# Shaping a nanobody against caspase-1

The target is caspase-1 from Nototheniidae, possibly a single domain of it.

Target sequence: MGNVPENVPAEDEIPAEDRVPAEDRVPGGDRMPADQRLSGSVRTQFIDRVSQAVLDQLLDKLLEREAITYSEMTSARVKPQFEKAREVVDTVQRKGAAACRVLIDALREIDPYLYRELDLS

Starting nanobody, numbered sequentially rather than by an antibody scheme: EVQLVESGGGLVQPGGSLRLSCAASGRTSRTIGQGWYRQAPGKGRELVAGIDNKEDEVGYADSVKGRFTISRDNAKNTLYLQMNSLRPEDTAVYYCAFLIREREGGVYSNKFYWGQGTLVTVSS

Folding the sequences together gives this model.
């Protein structure tokens, strides 16, 4: 007989400077955060299998989405392939789940084959 | 709208020096970082040196550390790469790149701008 309320008033619009982009917010704690999705076997397989060219494109995307700083990009970019891959994943993990989500989304776009093999979907 | 023009490349003997310049024009006031990259035939483009404008930090690839110096002249809106003790493996097309923060439709993002490149040949 009773229905839920038909409408919930919309939230007041927040000024653009005060809005937190959606990718910077961590979902509630009852789902695996993106940083944990990049750990263990997934981290090892990423480091072993990602190419140098894909890593450089991932760094570009991470910069575009402001997930890493220019210094963090420079530090990783100058390293050889496996050390670069390790630094990329470890940097986003240190920065938190939102940065990890940017990396995962970028990998899906740039190397969908590796994305699928790592079972990141 | 942002244009980068490199100059200063050329043919040089091993042990020689060159100074590359990258003159920037257009909307560069929100530059986050600047760098020099190089691409040898059959290889990918690699970062040689970069400046983080916010932290004023400089980074170099190990292969050029101690031999190359990145610097900038903000009054001339120009980025430089001083290359000393050049070796044949430094042969490449050198590109400058600026990372610039832009706002489009209320959303901030960063965009790379690239020059056309300048050829450096180090021949023994």
């Amino acid at each position: 007989m009773g229905n839920v309320p038909e409408n919930v008033p919309a939230e007041d619009e927040i000024p653009a400077e005060d809005r937190v982009p959606a990718e910077d917010r961590v979902p509630g704690g009852d789902r695996m955060p993106a940083d944990q999705r990049l750990s263990g076997s997934v981290r090892t397989q990423f480091i072993d299998r990602v190419s140098q060219a894909v890593l450089d494109q991932l760094l570009d995307k991470l910069l575009e989405r402001e997930a890493i700083t220019y210094s963090e990009m420079t530090s990783a970019r100058v390293k050889p392939q496996f050390e670069k891959a390790r630094e990329v994943v470890d940097t986003v993990q240190r920065k938190g789940a939102a940065a990890c989500r940017v990396l995962i989304d970028a990998l899906r776009e740039i190397d969908p084959y590796l994305y699928r093999e790592l079972d990141l979907s | 709208e942002v244009q980068l023009v490199e100059s200063g490349g050329g043919l040089v003997q091993p042990g020689g020096s060159l100074r590359l310049s990258c003159a920037a024009s257009g909307r560069t006031s929100r530059t986050i970082g600047q760098g020099w990259y190089r691409q040898a035939p059959g290889k990918g483009r690699e970062l040689v040196a970069g400046i983080d404008n916010k932290e004023d930090e400089v980074g170099y690839a190990d292969s050029v550390k101690g031999r190359f110096t990145i610097s900038r002249d903000n009054a001339k809106n120009t980025l430089y790469l001083q290359m000393n003790s050049l070796r044949p493996e430094d042969t490449a097309v050198y590109y400058c790149a600026f990372l610039i923060r832009e706002r489009e439709g209320g959303v901030y993002s960063n965009k790379f701008y690239w020059g056309q490149g300048t050829l450096v040949t180090v021949s023994s």

All structures and binding outcomes here are computed, not measured.

## Mutant 1

Which is predicted to bind more tightly, the starting nanobody or its glycine 59 to asparagine mutant?

The starting nanobody, by far, so it remains the incumbent. Its Gly59, in CDR2, has no stable target contact, yet with Asn59 the complex cannot be modelled reliably. Lost contacts do not explain this; the position may need glycine's small size or backbone freedom.

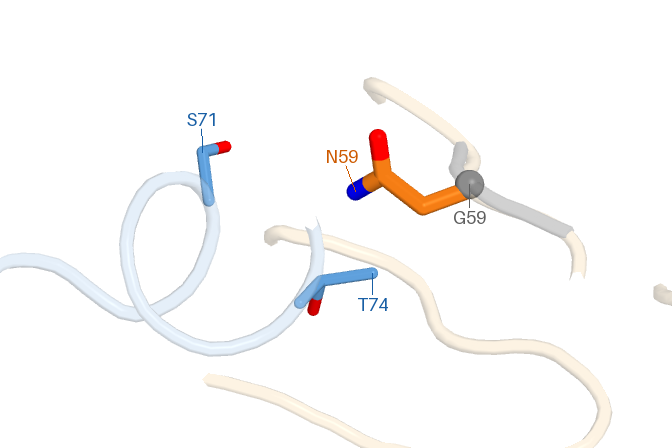
Glycine 59 to asparagine, with the old residue gray, the new one orange, and target Ser71 and Thr74 blue. The close-ups each come from a single predicted structure, whose polar contacts are dashed; some don't hold up in repeat predictions, and the text doesn't count them.

## Mutant 2

Is it favourable for binding to change the nanobody's glycine 50 to arginine, leucine 99 to phenylalanine and asparagine 110 to leucine?

No, the prediction is strongly unfavourable. In the incumbent, Gly50 grazes target Tyr70, Leu99 rests against target Leu63 and Tyr70, and Asn110 hydrogen-bonds to the target backbone at Leu63 and Glu64. The mutant has no dependable placement. Crowding around Tyr70 and loss of the asparagine amide are both plausible causes.

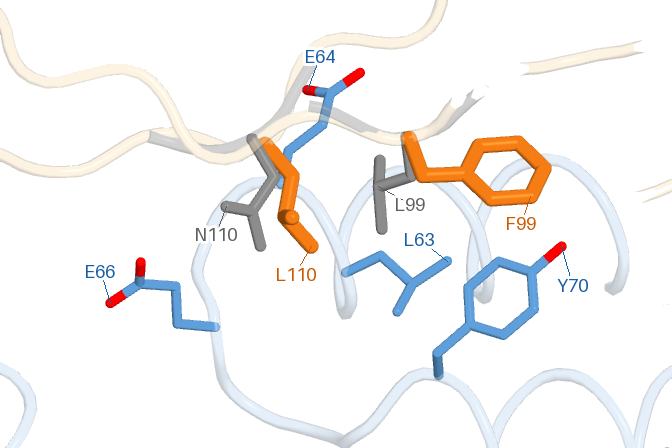
Asparagine 110 to leucine and leucine 99 to phenylalanine, with target Leu63, Glu64, Glu66 and Tyr70.

## Mutant 3

True or false: changing the nanobody's glycine 33, aspartate 52 and glutamate 57 all to leucine should improve binding.

False; it should bind far worse. The incumbent's Asp52 and Glu57 hydrogen-bond to target Ser71, while its Gly33 brushes target Tyr70. Leucine side chains cannot form those bonds, which may be partly why no convincing complex emerges.

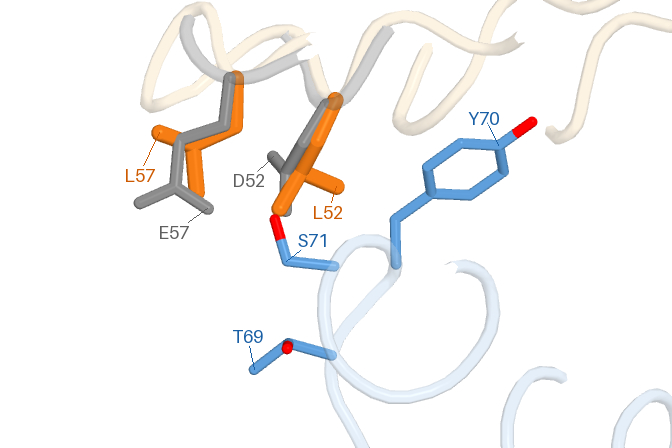
Aspartate 52 to leucine and glutamate 57 to leucine, with target Thr69, Tyr70 and Ser71.

## Mutant 4

Might serine 109 to arginine, in CDR3, be expected to weaken binding?

No; it should bind better, and this mutant becomes the incumbent. Nanobody Ser109 only skims target Glu64, and Arg109 skims both Glu64 and Glu66 as the nanobody repositions. No salt bridge appears, but a positive charge near these acidic residues may supply longer-range attraction.

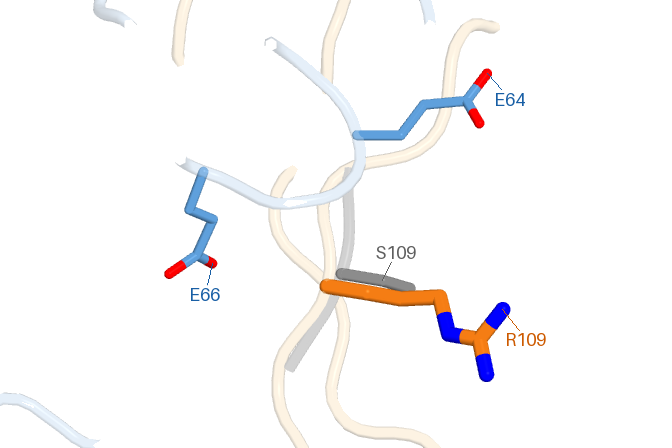
Serine 109 to arginine, with target Glu64 and Glu66.

## Mutant 5

How does a nanobody with arginine 101 to glutamine and asparagine 110 to glycine compare with the incumbent?

Its predicted affinity falls far short. Nanobody Gln101 still touches and hydrogen-bonds to target Glu66, but the salt bridge is gone. Nanobody Gly110 keeps the backbone bond to target Glu64 while losing the packing there and the bond to Leu63. Its Arg109 also ends up near the similarly charged target Arg65. Any of these could contribute.

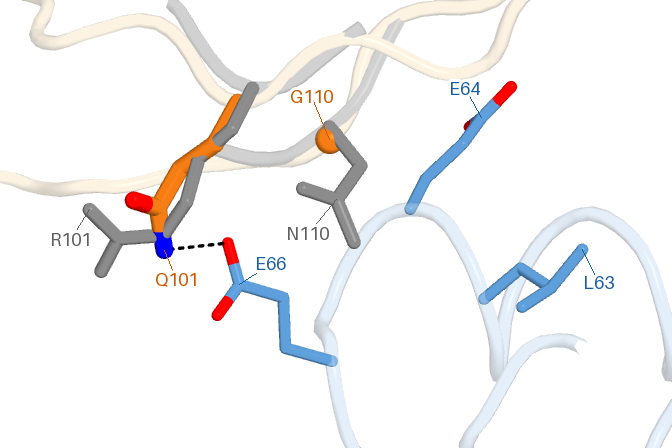
Asparagine 110 to glycine and arginine 101 to glutamine, with target Leu63, Glu64 and Glu66.

## Mutant 6

Which should bind more tightly, the incumbent or its mutant with glycine 33 to aspartate, glutamate 57 to isoleucine and leucine 99 to glycine?

The incumbent, by a wide predicted margin. The mutant cannot be placed with confidence. It adds a charge where glycine lies beside target Tyr70, removes a hydrogen-bond partner of target Ser71, and deletes the side chain covering target Leu63 and Tyr70. These possible costs cannot be separated here.

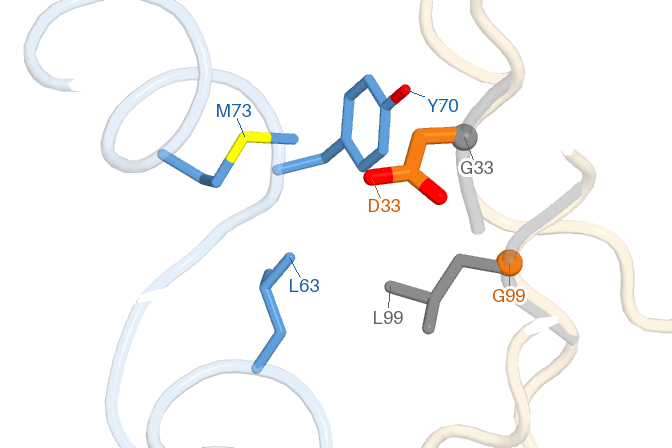
Glycine 33 to aspartate and leucine 99 to glycine, with target Leu63, Tyr70 and Met73.

## Mutant 7

Is asparagine 110 to tyrosine, in CDR3, a favourable replacement?

No, it is predicted to be very harmful. Nanobody Asn110 nestles against target Glu64 and bonds to the backbone of Leu63 and Glu64; with Tyr110, no reliable binding mode is found. A short amide probably reaches that backbone in a way a bulky ring cannot.

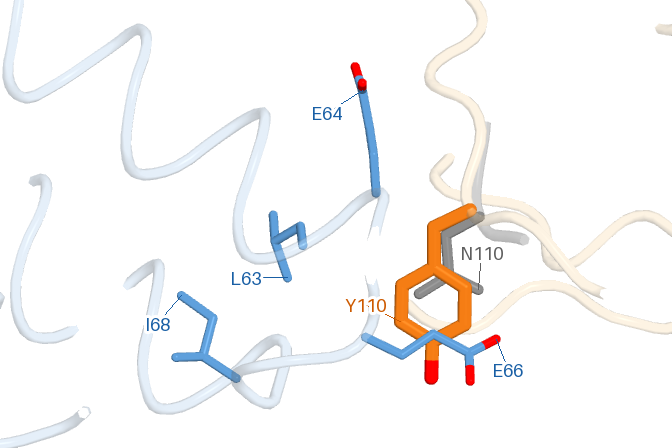
Asparagine 110 to tyrosine, with target Leu63, Glu64, Glu66 and Ile68.

## Mutant 8

True or false: a nanobody with glycine 50 to glutamate and arginine 101 to phenylalanine should outperform the incumbent.

False; it is expected to underperform badly. Where Gly50 only grazes target Tyr70 and Thr74, nanobody Glu50 presses against Tyr70 and Ser71 and hydrogen-bonds to Thr74. However, nanobody Phe101 trades the salt bridge with target Glu66 for contact with target Val8.

The nanobody moves, and its Tyr37, Leu99 and Phe112 pick up target Val78, Met73 and Thr74 respectively, while its Leu47 leaves target Thr74, Arg77 and Val78. The new contacts apparently cannot repay the losses.

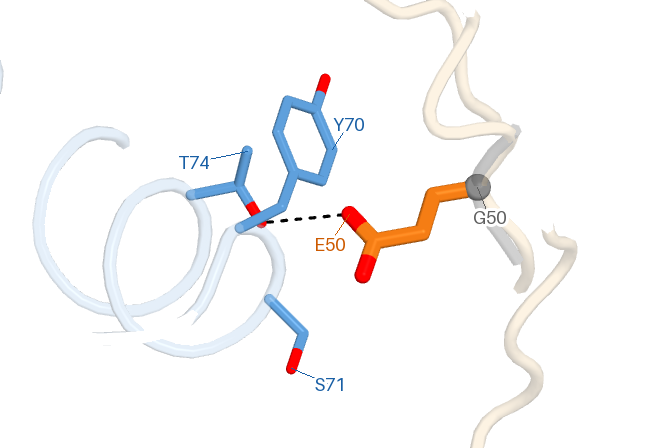
Glycine 50 to glutamate, with target Tyr70, Ser71 and Thr74.

## Mutant 9

Might the nanobody bind more poorly with arginine 101 to glycine alone?

Yes, much poorer binding is expected. The salt bridge to target Glu66 vanishes with no lasting contact in its place, the nanobody shifts, and its Phe112 loses target Asp60. This single replacement points to Arg101 as an anchor, although glycine may also loosen the loop.

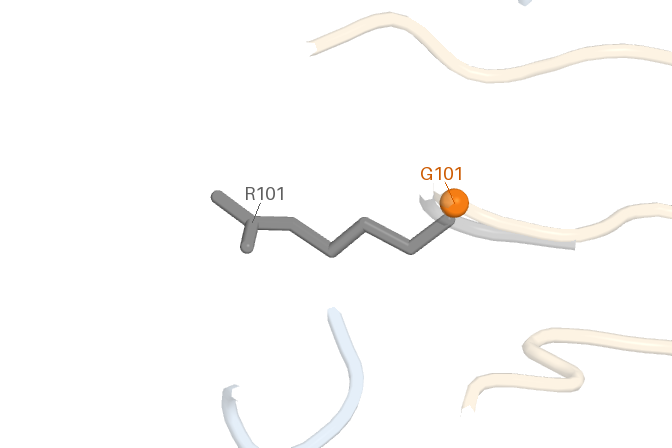
Arginine 101 to glycine, with no target residue near enough to draw.

## Mutant 10

How does glycine 33 to arginine, in CDR1, compare with the incumbent?

It falls far short in predicted affinity. Nanobody Gly33 lies at the edge of target Tyr70, and Arg33 leaves the docking uncertain. The likely reason is lack of room: a glycine that hardly touches the target can still matter by allowing close approach.

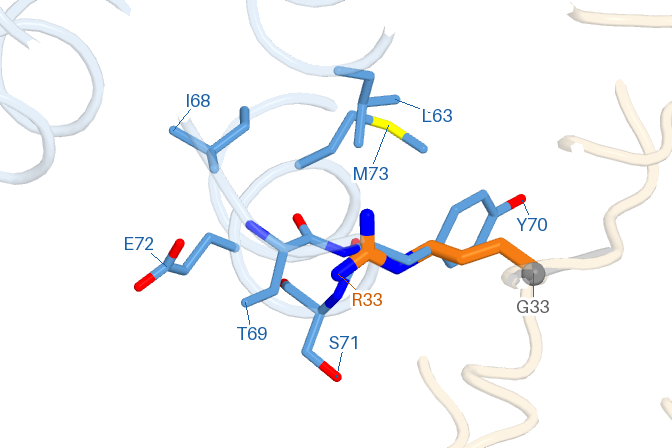
Glycine 33 to arginine, with target Leu63 and Ile68 through Met73.

## Mutant 11

Compare the incumbent with its mutant carrying glycine 33 to arginine, glutamate 57 to aspartate and arginine 101 to glycine: which should bind more tightly?

The incumbent should, by far. No credible complex is modelled for the mutant, which repeats the separately damaging replacements near target Tyr70 and Glu66. The effect of shortening nanobody Glu57, a partner of target Ser71, is therefore hidden.

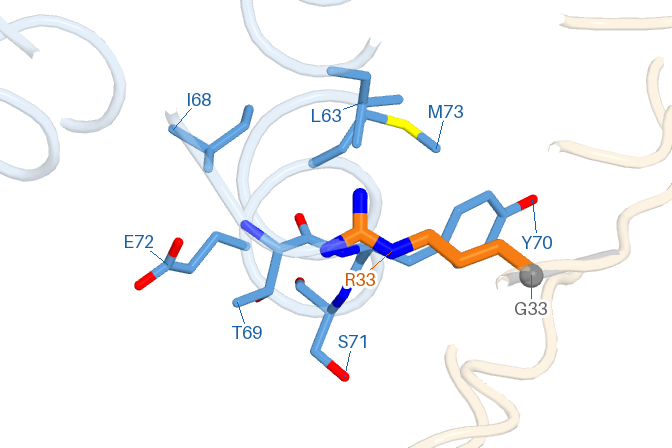
Glycine 33 to arginine, with target residues including Leu63, Tyr70 and Ser71.

## Mutant 12

Does it favour binding to change the nanobody's aspartate 52 to leucine, arginine 101 to asparagine and asparagine 110 to arginine?

No, computed binding is far worse. The original side chains hydrogen-bond to target Ser71, pair with target Glu66 and reach the backbone of target Leu63, respectively. The mutant has no well-defined position, and an arginine at 110 evidently does not rescue it.

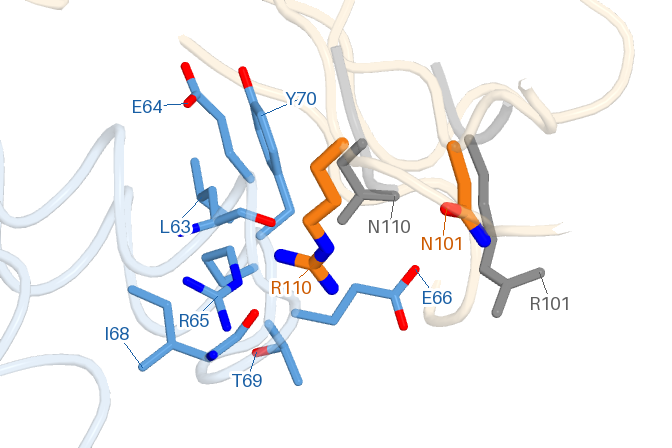
Asparagine 110 to arginine and arginine 101 to asparagine, with target Leu63 through Glu66 and Ile68 through Tyr70.

## Mutant 13

True or false: a nanobody with glutamine 34 to serine, isoleucine 51 to valine and glutamate 102 to arginine should outperform the incumbent.

True; it is predicted to bind better, and all three replacements carry forward. Their own contacts are unchanged: Ser34 keeps a backbone hydrogen bond to target Tyr70, Val51 still brushes that residue, and position 102 has no steady partner.

As the nanobody resettles, its Tyr37 meets target Arg77, and its Arg109 lies against target Arg65 despite their like charges. The charge reversal at 102 might suit this acidic region, but no single replacement can be credited.

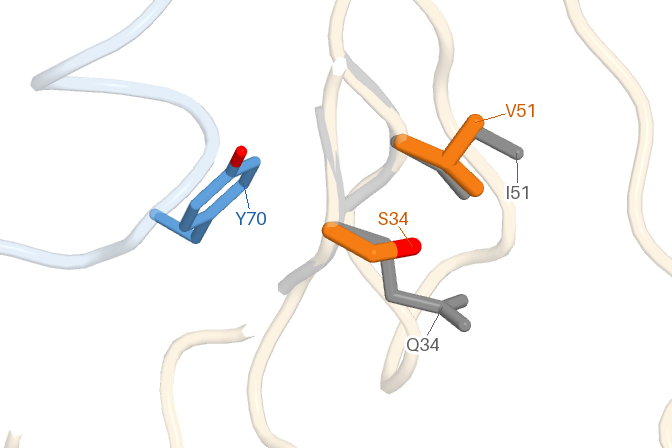
Glutamine 34 to serine and isoleucine 51 to valine, with target Tyr70.

## Mutant 14

Might the nanobody bind more poorly with glutamate 55 to aspartate and leucine 99 to valine?

No; better binding is expected, making this the incumbent. Nanobody Asp55 just reaches target Ser71, whereas Glu55 has no regular contact, and Val99 preserves the packing against target Leu63 and Tyr70. The nanobody adjusts, and its Asn110 now also leans on target Leu63. Shorter side chains may allow a snugger fit, though either replacement could be responsible.

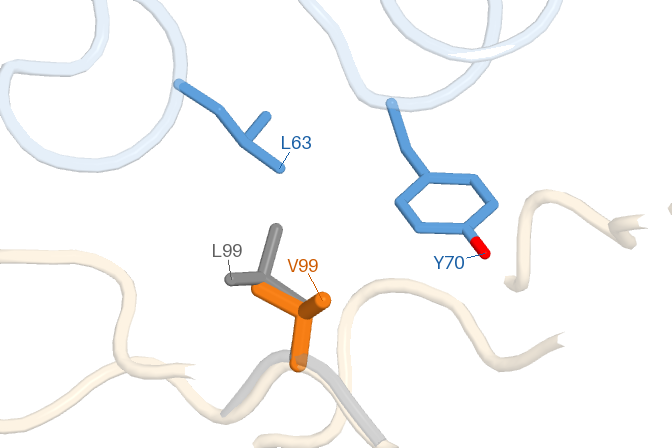
Leucine 99 to valine, with target Leu63 and Tyr70.

## Mutant 15

How does a nanobody with serine 34 to isoleucine and glutamate 104 to valine compare with the incumbent?

Its modelled affinity is much lower. Nanobody residue 34 retains its backbone bond to target Tyr70, and residue 104 has no persistent contact in either form, so direct contacts offer no explanation. The damage may be indirect: the nanobody shifts, and its Arg109 and Asn110 lose their packing against target Glu64 and Leu63 respectively.

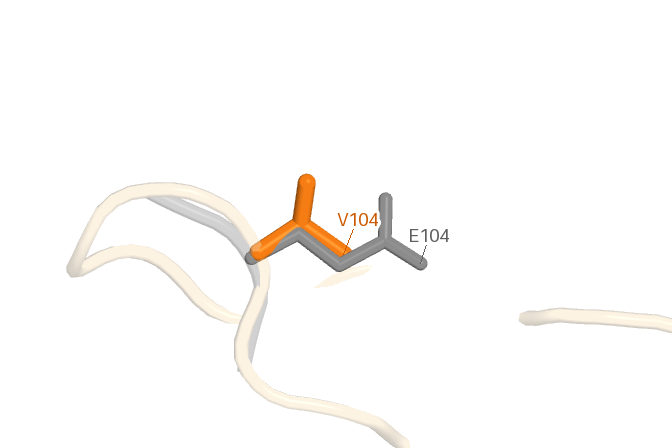
Glutamate 104 to valine, with no target residue close enough to show.

## Mutant 16

Which should bind more tightly, the incumbent or its mutant with glycine 50 to threonine and phenylalanine 112 to valine?

The prediction heavily favours the incumbent. Its Phe112 spans target Asp60 and Leu63, and its Gly50 skims target Tyr70 and Thr74. The mutant's placement is unresolved; valine may be too short to replace the ring, or threonine may intrude.

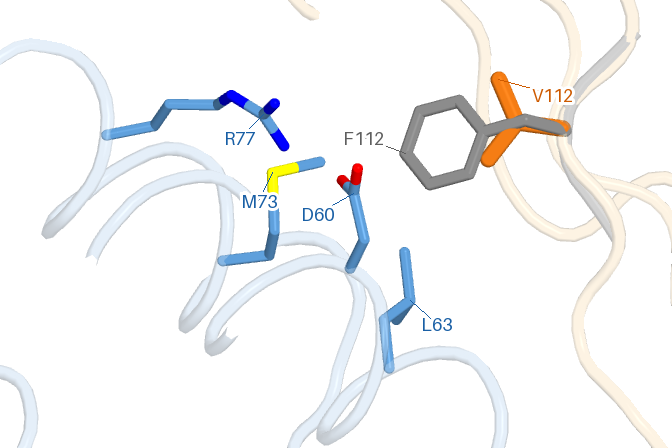
Phenylalanine 112 to valine, with target Asp60, Leu63, Met73 and Arg77.

## Mutant 17

Are glycine 33 to aspartate and glutamate 57 to histidine a favourable pair for the nanobody?

No, they are predicted to be highly unfavourable, and no trustworthy complex results. The incumbent's Glu57 now only grazes target Ser71, so suspicion leans toward filling the space by target Tyr70. That fits every mutant at nanobody position 33, though histidine could contribute.

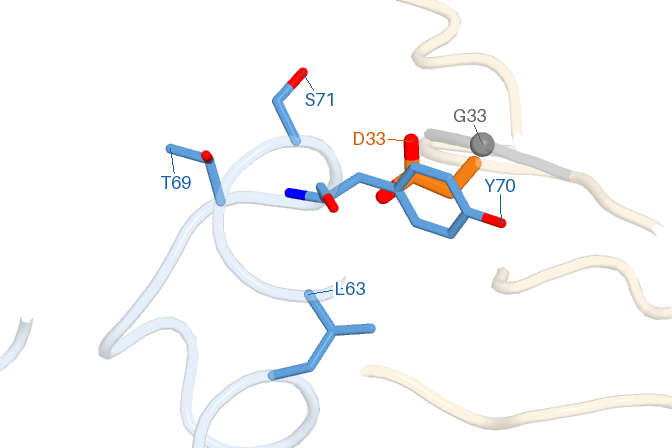
Glycine 33 to aspartate, with target Leu63, Thr69, Tyr70 and Ser71.

## Mutant 18

True or false: tyrosine 113 to glutamine, in CDR3, should outperform the incumbent.

False; the two are predicted to roughly tie, and the incumbent stays. Neither side chain engages the target steadily. The nanobody shifts and its Lys111 gains a salt bridge with target Glu64, without evident net benefit.

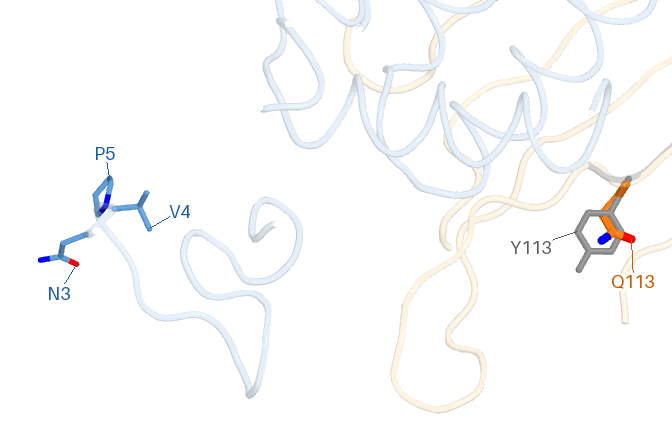
Tyrosine 113 to glutamine, with target Asn3, Val4 and Pro5.

## The resulting design

Mutant 14 is the best overall, with a confidently modelled interface and far better predicted binding than the start. It carries glutamine 34 to serine, isoleucine 51 to valine, glutamate 55 to aspartate, leucine 99 to valine, glutamate 102 to arginine and serine 109 to arginine.

Final sequence: EVQLVESGGGLVQPGGSLRLSCAASGRTSRTIGSGWYRQAPGKGRELVAGVDNKDDEVGYADSVKGRFTISRDNAKNTLYLQMNSLRPEDTAVYYCAFVIRRREGGVYRNKFYWGQGTLVTVSS

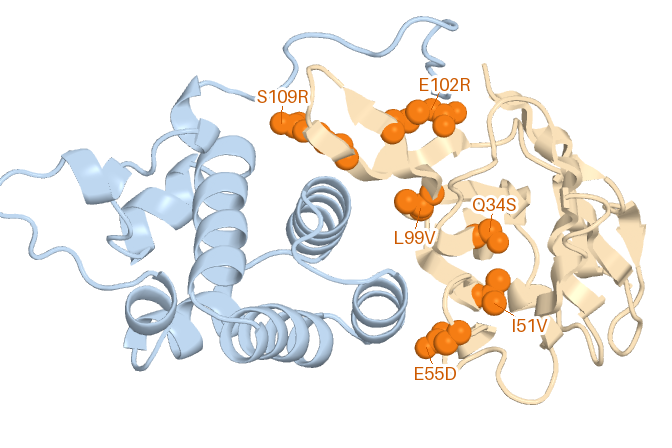
The whole final complex, with the target pale blue, the nanobody pale orange and side chains that differ from the start as orange spheres.

## What this target wants from a binder

The predictions favour a CDR3 with arginine at 101 to pair with target Glu66, asparagine at 110 to bond with the target backbone at Leu63 and Glu64, and arginine at 109 beside that acidic stretch. Single replacements support each choice.

The favoured interface also covers target Leu63 and Tyr70 with a compact aliphatic residue at nanobody position 99, and target Asp60 and Leu63 with the ring of Phe112. The nanobody's polar Asp52 hydrogen-bonds to target Ser71, and its Ser34 makes a backbone bond to target Tyr70. These preferences are less certain because they rest on combined replacements. Framework Leu47 and Tyr37, never varied, provide packing along the target helix bearing Thr74, Arg77 and Val78.

The predictions argue against adding side chains at nanobody Gly33 and Gly59, and probably Gly50. They also disfavour giving up the charge at 101 or the small amide at 110, even in a mutant that gains contacts elsewhere.